Interviewer: The target is an SHSP domain-containing protein from Bacillaceae.

Target sequence: MNGKDENAPFDSKLIENWFEQFFLDPLTTYLDETVFRIDLFETENEFIVEALLPSCQKENIHVAVNGQELSIKVKDHKKNHPHSHNYKIRTVTFPMSIDELKIDTRFEHDILEIKLYKKDK

Starting binder: PPPRFRLQINFLGRLIEFPLSDERDRRIILDIYRKYAEEFVRTGSIEGMEERIIRDFKENGIPVTDFAQYTIRLFIEGIERELPQ

Designer: All structures and binding changes here are computed predictions, not measurements.

Interviewer: Take F to V at position 11 and D to I at position 66. On the binder's first strand, F11 touches target F22. In its third helix, D66 forms a salt bridge with target K118 and contacts E42, F47 and M96. Good or bad for binding?

Designer: Bad, by prediction, so the starting binder remains our reference. V11 still meets target F22, but I66 loses the salt bridge. Either the smaller side chain or the missing charge could be responsible.

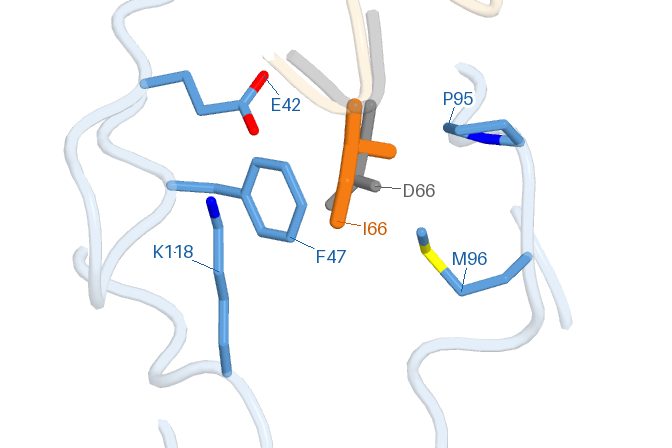
D to I at position 66, with the old side chain gray, the new one orange and target E42, F47, M96 and K118 among the blue residues. Throughout, dashed lines are the polar contacts of just the one model drawn; only those that persist from model to model count as bonds in the text.

Interviewer: Binder loop residue R4 pairs with target D39, while third-helix F67 rests against target L40, F47, F94 and P95. How would R to V at position 4 with F to L at position 67 change the interaction?

Designer: It is predicted to weaken it greatly. No reliable pose emerges, so I can only suspect the loss of the salt bridge, the ring, or both.

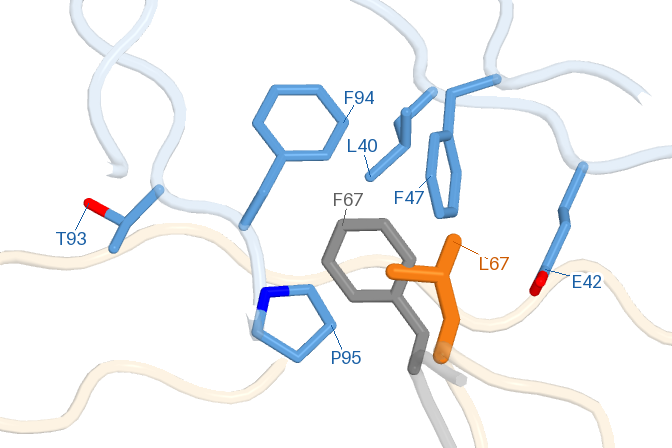
F to L at position 67, with target L40, F47, F94 and P95.

Interviewer: Could D to Y at position 66 with G to V at position 78 give a tighter hold? D66 pairs with target K118, and G78, in the same helix, grazes target W18 and F22.

Designer: No, a far looser predicted hold, with no dependable placement of the binder. Both edits add bulk, so crowding is possible.

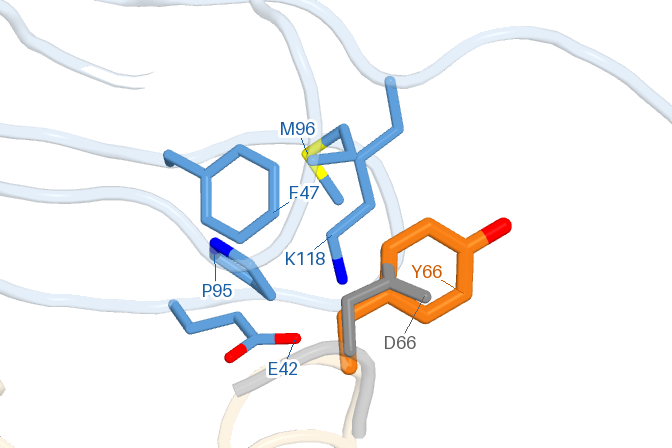
D to Y at position 66, with target E42, F47 and K118.

Interviewer: Quick sanity check on L to T at position 15 and L to A at position 30. Second-strand L15 brushes target L31 and T93, and first-helix L30 lies against target F19 and F23. Gain, loss, or wash?

Designer: A predicted loss. T15 only skims target T93, A30 hardly reaches F19, and binder F75 loses F19. Thinner hydrophobic packing may explain it, though neither edit is isolated.

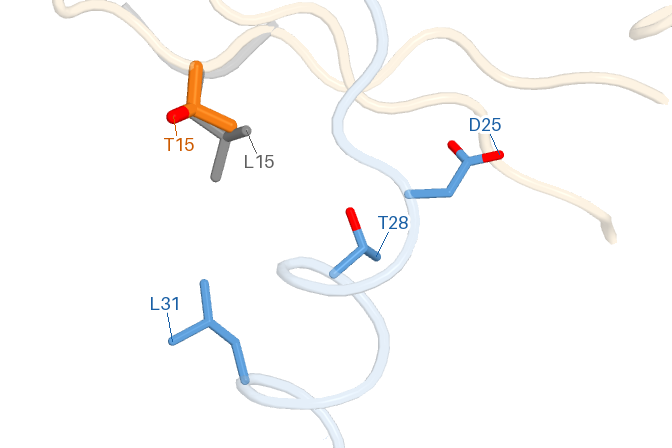
L to T at position 15, with target D25, T28 and L31.

Interviewer: Hypothetically, would P to N at position 1 and F to W at position 67 make binding worse or better? The binder's terminal P1 has no lasting contact, and F67 sits against target F47, F94 and P95.

Designer: Better, as modelled, and both edits enter the reference. N1 stays uninvolved. W67 keeps the old contacts, reaches target V92 and hydrogen-bonds to the T93 backbone. Tryptophan's larger ring and its NH donor are the likelier cause, though it isn't tested alone.

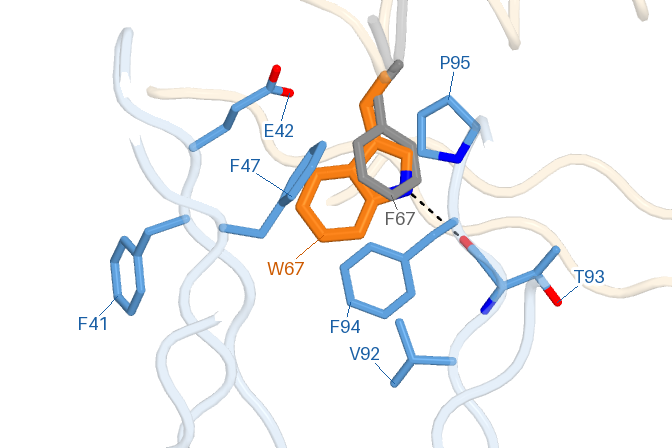
F to W at position 67, with target F47, V92, T93, F94 and P95.

Interviewer: Y33, in the binder's first helix, leans on target F19 and F23. Good or bad for binding: Y to L at position 33?

Designer: Neither, in the prediction, so the reference keeps tyrosine. L33 touches the same rings, and binder A37 gains contact with F19. Leucine seems to supply enough nonpolar surface.

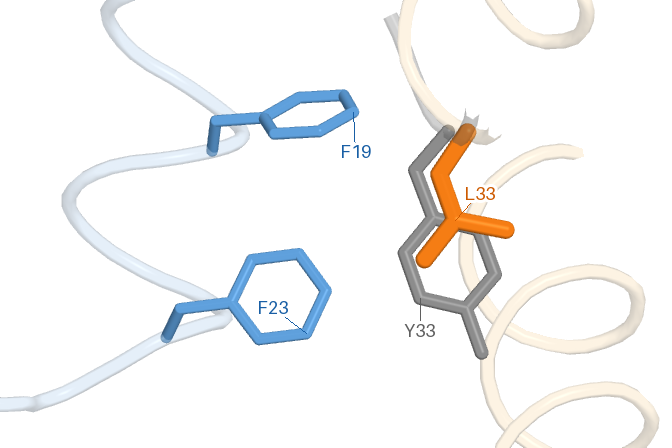
Y to L at position 33, with target F19 and F23.

Interviewer: How would D to N at position 66 and E to A at position 82 change the interaction? D66 has its salt bridge, and E82, late in the third helix, hydrogen-bonds to target W18.

Designer: They are expected to weaken it. N66 adds a hydrogen bond to target E42 but gives up K118, while A82 touches W18 without bonding to it. Either lost polar contact could matter.

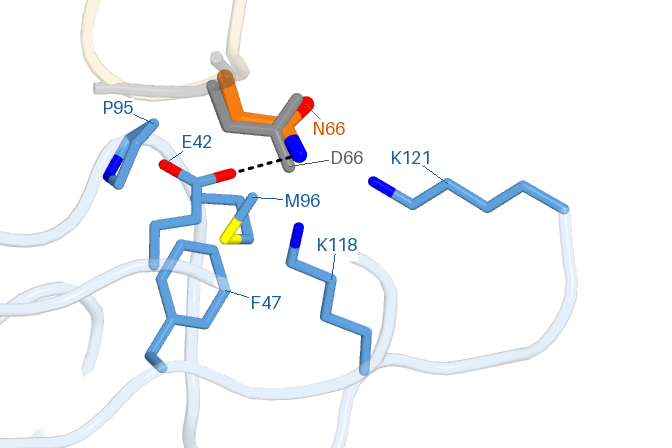
D to N at position 66, with target E42, F47 and K118.

Interviewer: F18, on the binder's second strand, makes no consistent target contact. Could F to I at position 18 tighten the hold?

Designer: Yes, the computed hold is tighter, and this variant becomes the reference. I18 has no consistent contact either. Elsewhere, binder Q8 gains a hydrogen bond to target T28, and binder D66 loses target M96. The contacts don't clearly explain the improvement.

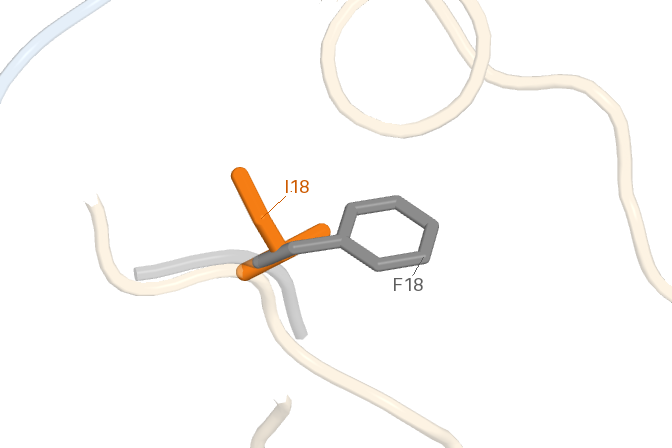
F to I at position 18, with no target residue close enough to draw.

Interviewer: Binder N10 bonds backbone to backbone with target F22 and touches L24. Third-helix F75 meets target W18 and F19. N to S at position 10 with F to M at position 75: gain, loss, or wash?

Designer: A large predicted loss. S10 keeps both contacts, while M75 trades target F19 for F22 and F23. I suspect this aromatic patch prefers a ring, but serine could contribute too.

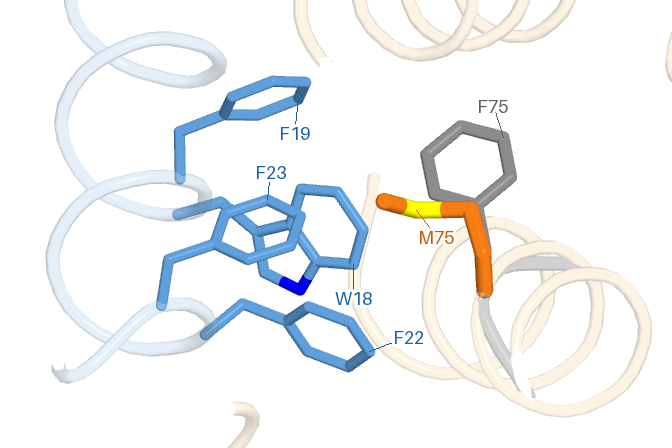
F to M at position 75, with target W18, F19, F22 and F23.

Interviewer: Y70, in the binder's third helix, hydrogen-bonds to target Q68 and rests on P95. Would Y to M at position 70 make binding worse or better?

Designer: Worse, by prediction. M70 touches target F94 and P95 but loses the Q68 bond. A flexible chain may cover proline less well than a flat ring does.

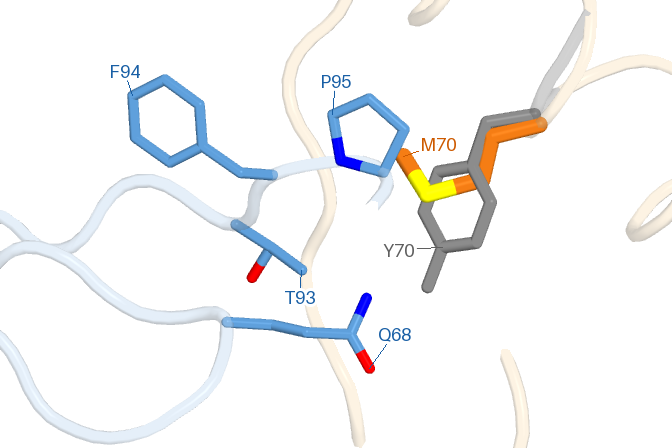
Y to M at position 70, with target Q68, F94 and P95.

Interviewer: On the binder's first strand, Q8 makes a backbone hydrogen bond with target L24 and also bonds to T28. Good or bad: Q to H at position 8?

Designer: Bad for modelled binding. H8 still bonds to T28, but the backbone link to L24 disappears. Perhaps the stiffer side chain disturbs how the two chains line up.

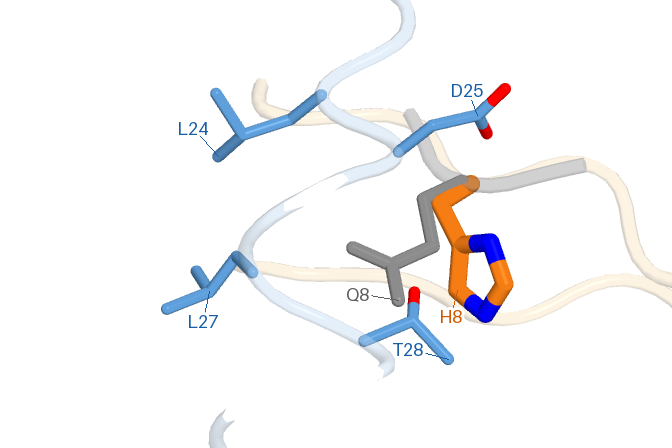
Q to H at position 8, with target L24, D25, L27 and T28.

Interviewer: Back to binder Y70, against target Q68 and P95. How would Y to H at position 70 change the interaction?

Designer: It would weaken it sharply, according to the prediction. H70 retains only P95. Being aromatic apparently isn't enough, and histidine may be too small and polar here.

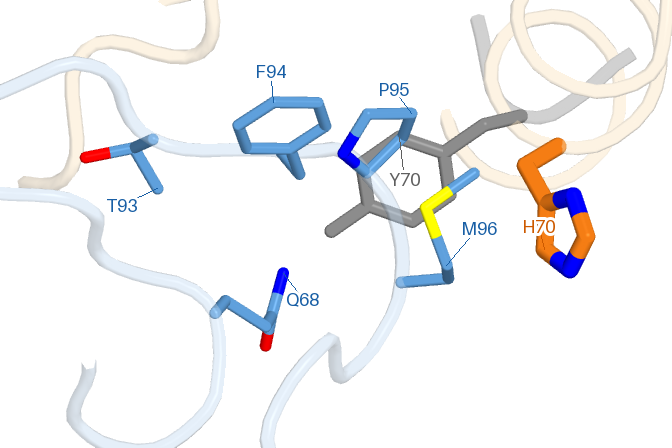
Y to H at position 70, with target Q68, F94 and P95.

Interviewer: R26, in the binder's first helix, forms a salt bridge with target D25. Could R to Q at position 26 give a tighter hold?

Designer: No, the expected hold is much looser. Q26 scarcely reaches D25. Glutamine is shorter and neutral, which suggests that arginine's reach and charge matter beside this acidic loop residue.

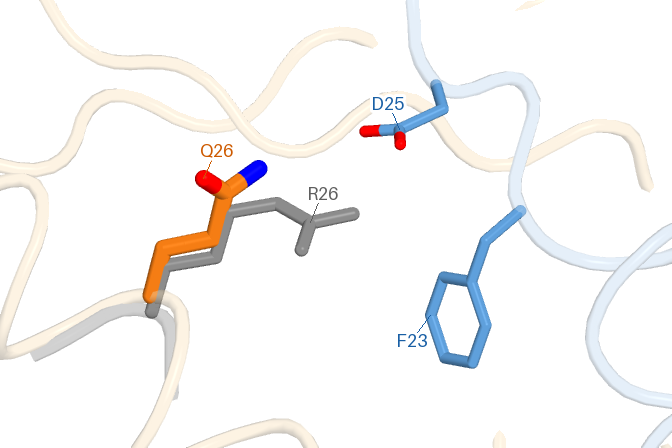
R to Q at position 26, with target F23 and D25.

Interviewer: In the current reference, binder L15 touches target L27. Quick check on L to A at position 15: gain, loss, or wash?

Designer: A computed loss. A15 leaves L27 and just brushes target T93, although binder E17 gains a hydrogen bond to target T28. As the threonine variant also suggests, leucine's hydrophobic bulk seems useful here.

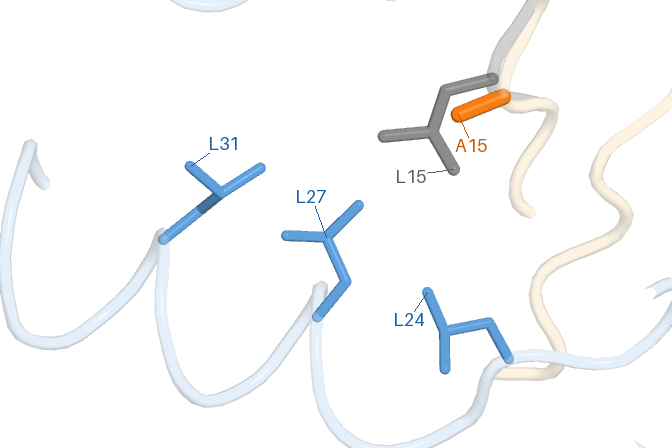
L to A at position 15, with target L24, L27 and L31.

Interviewer: Binder Y33 still lies against target F19 and F23. With I18 now in place, would Y to L at position 33 make binding worse or better?

Designer: Better in this prediction, so L33 joins the reference. It touches the same two rings. Elsewhere, binder R73 bonds to the target's P95 backbone and binder D66 regains M96, while binder W67 loses target L40 and V92. This edit is neutral with F18, so its effect may depend on the background, but its own contacts don't explain that.

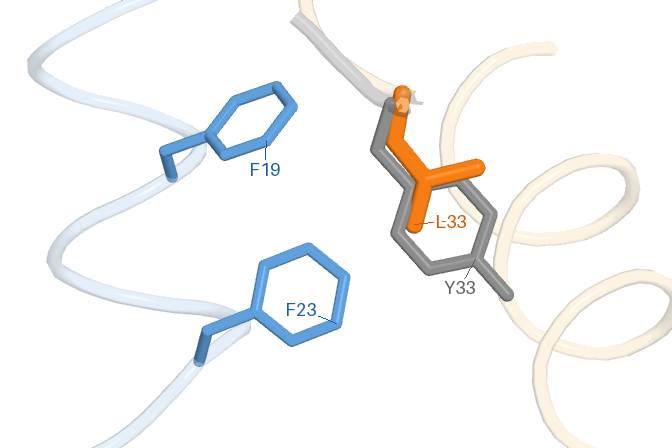
Y to L at position 33, with target F19 and F23.

Interviewer: Good or bad: N to V at position 10 with R to M at position 34? N10 bonds to the backbones of target Q21 and F22, and first-helix R34 touches target F19.

Designer: Neither, as computed, and the reference stands. V10 loses Q21 but keeps the F22 bond, which uses only backbone atoms. M34 adds target I15. The edits may be harmless or may offset each other.

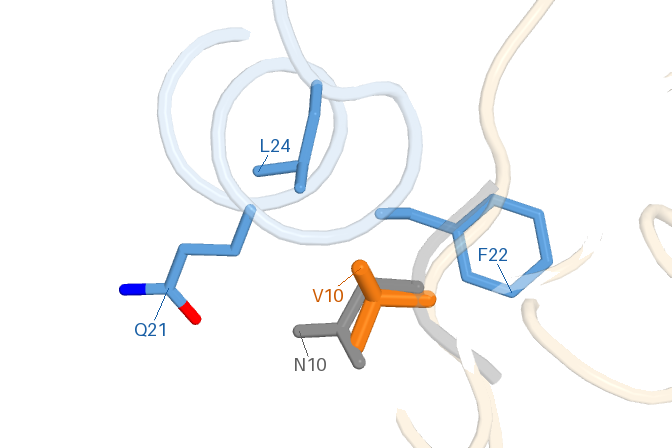
N to V at position 10, with target Q21, F22 and L24.

Interviewer: Binder D66 still pairs with target K118, and binder E82 bonds to target W18. How would D to K at position 66 with E to D at position 82 change the interaction?

Designer: The prediction has it weakening severely, with no trustworthy pose. Lysine might repel K118, and the shorter aspartate might miss W18.

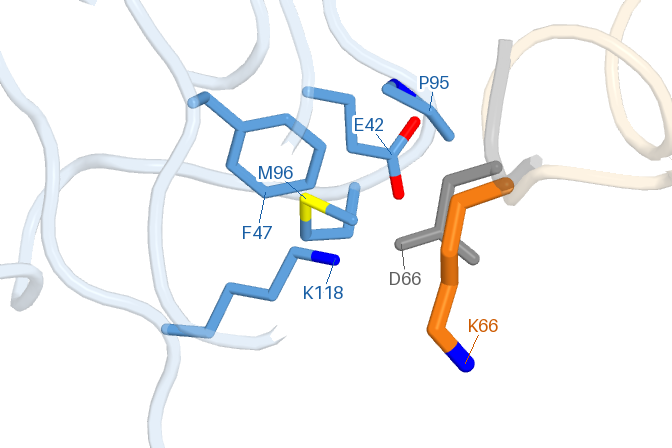
D to K at position 66, with target E42, F47 and K118.

Interviewer: Could Y to F at position 70 tighten the hold? Y70 now bonds to target Q68 and covers F94 and P95.

Designer: No, the predicted hold stays similar, and tyrosine remains. F70 drops Q68, keeps F94 and P95, and adds target T93. Taken with methionine and histidine, this suggests that a largely nonpolar six-membered ring matters more than the hydrogen bond.

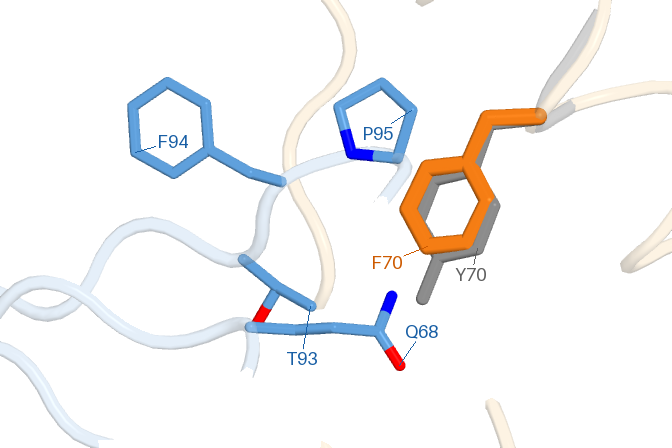
Y to F at position 70, with target Q68, T93, F94 and P95.

Interviewer: Which design comes out best overall?

Designer: The one carrying P to N at position 1, F to I at position 18, Y to L at position 33 and F to W at position 67. It is predicted to bind far better than the start, with a confidently modelled interface.

Final binder: NPPRFRLQINFLGRLIEIPLSDERDRRIILDILRKYAEEFVRTGSIEGMEERIIRDFKENGIPVTDWAQYTIRLFIEGIERELPQ

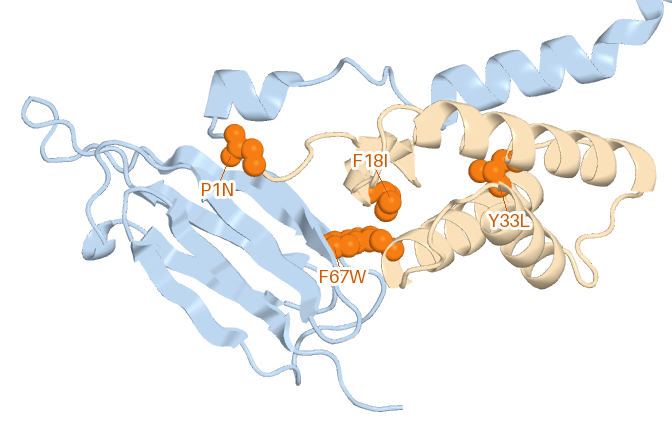
The final complex, with the target pale blue, the binder pale orange and side chains that differ from the start as orange spheres.

Interviewer: What does this target want from a binder?

Designer: The predictions favor covering two hydrophobic patches. Around target F47, F94 and P95, they favor tryptophan at binder position 67 and tyrosine or phenylalanine at 70. Target W18, F19, F22 and F23 take nonpolar side chains, including binder F11, L30, L33 and F75. Leucine is preferred at binder position 15, and isoleucine at 18 helps for unclear reasons.

Among the binder's polar residues, they favor Q8 beside target L24 and T28, and R26 by the loop carrying target D25, although in the final model that arginine meets the L24 backbone and P26 instead. Binder D66 opposite K118 and binder E82 opposite W18 also look worth keeping, but that evidence comes only from paired edits.

The predictions argue against removing those charges, trimming leucines to alanine, or swapping the rings at binder positions 67, 70 and 75 for smaller or more flexible side chains.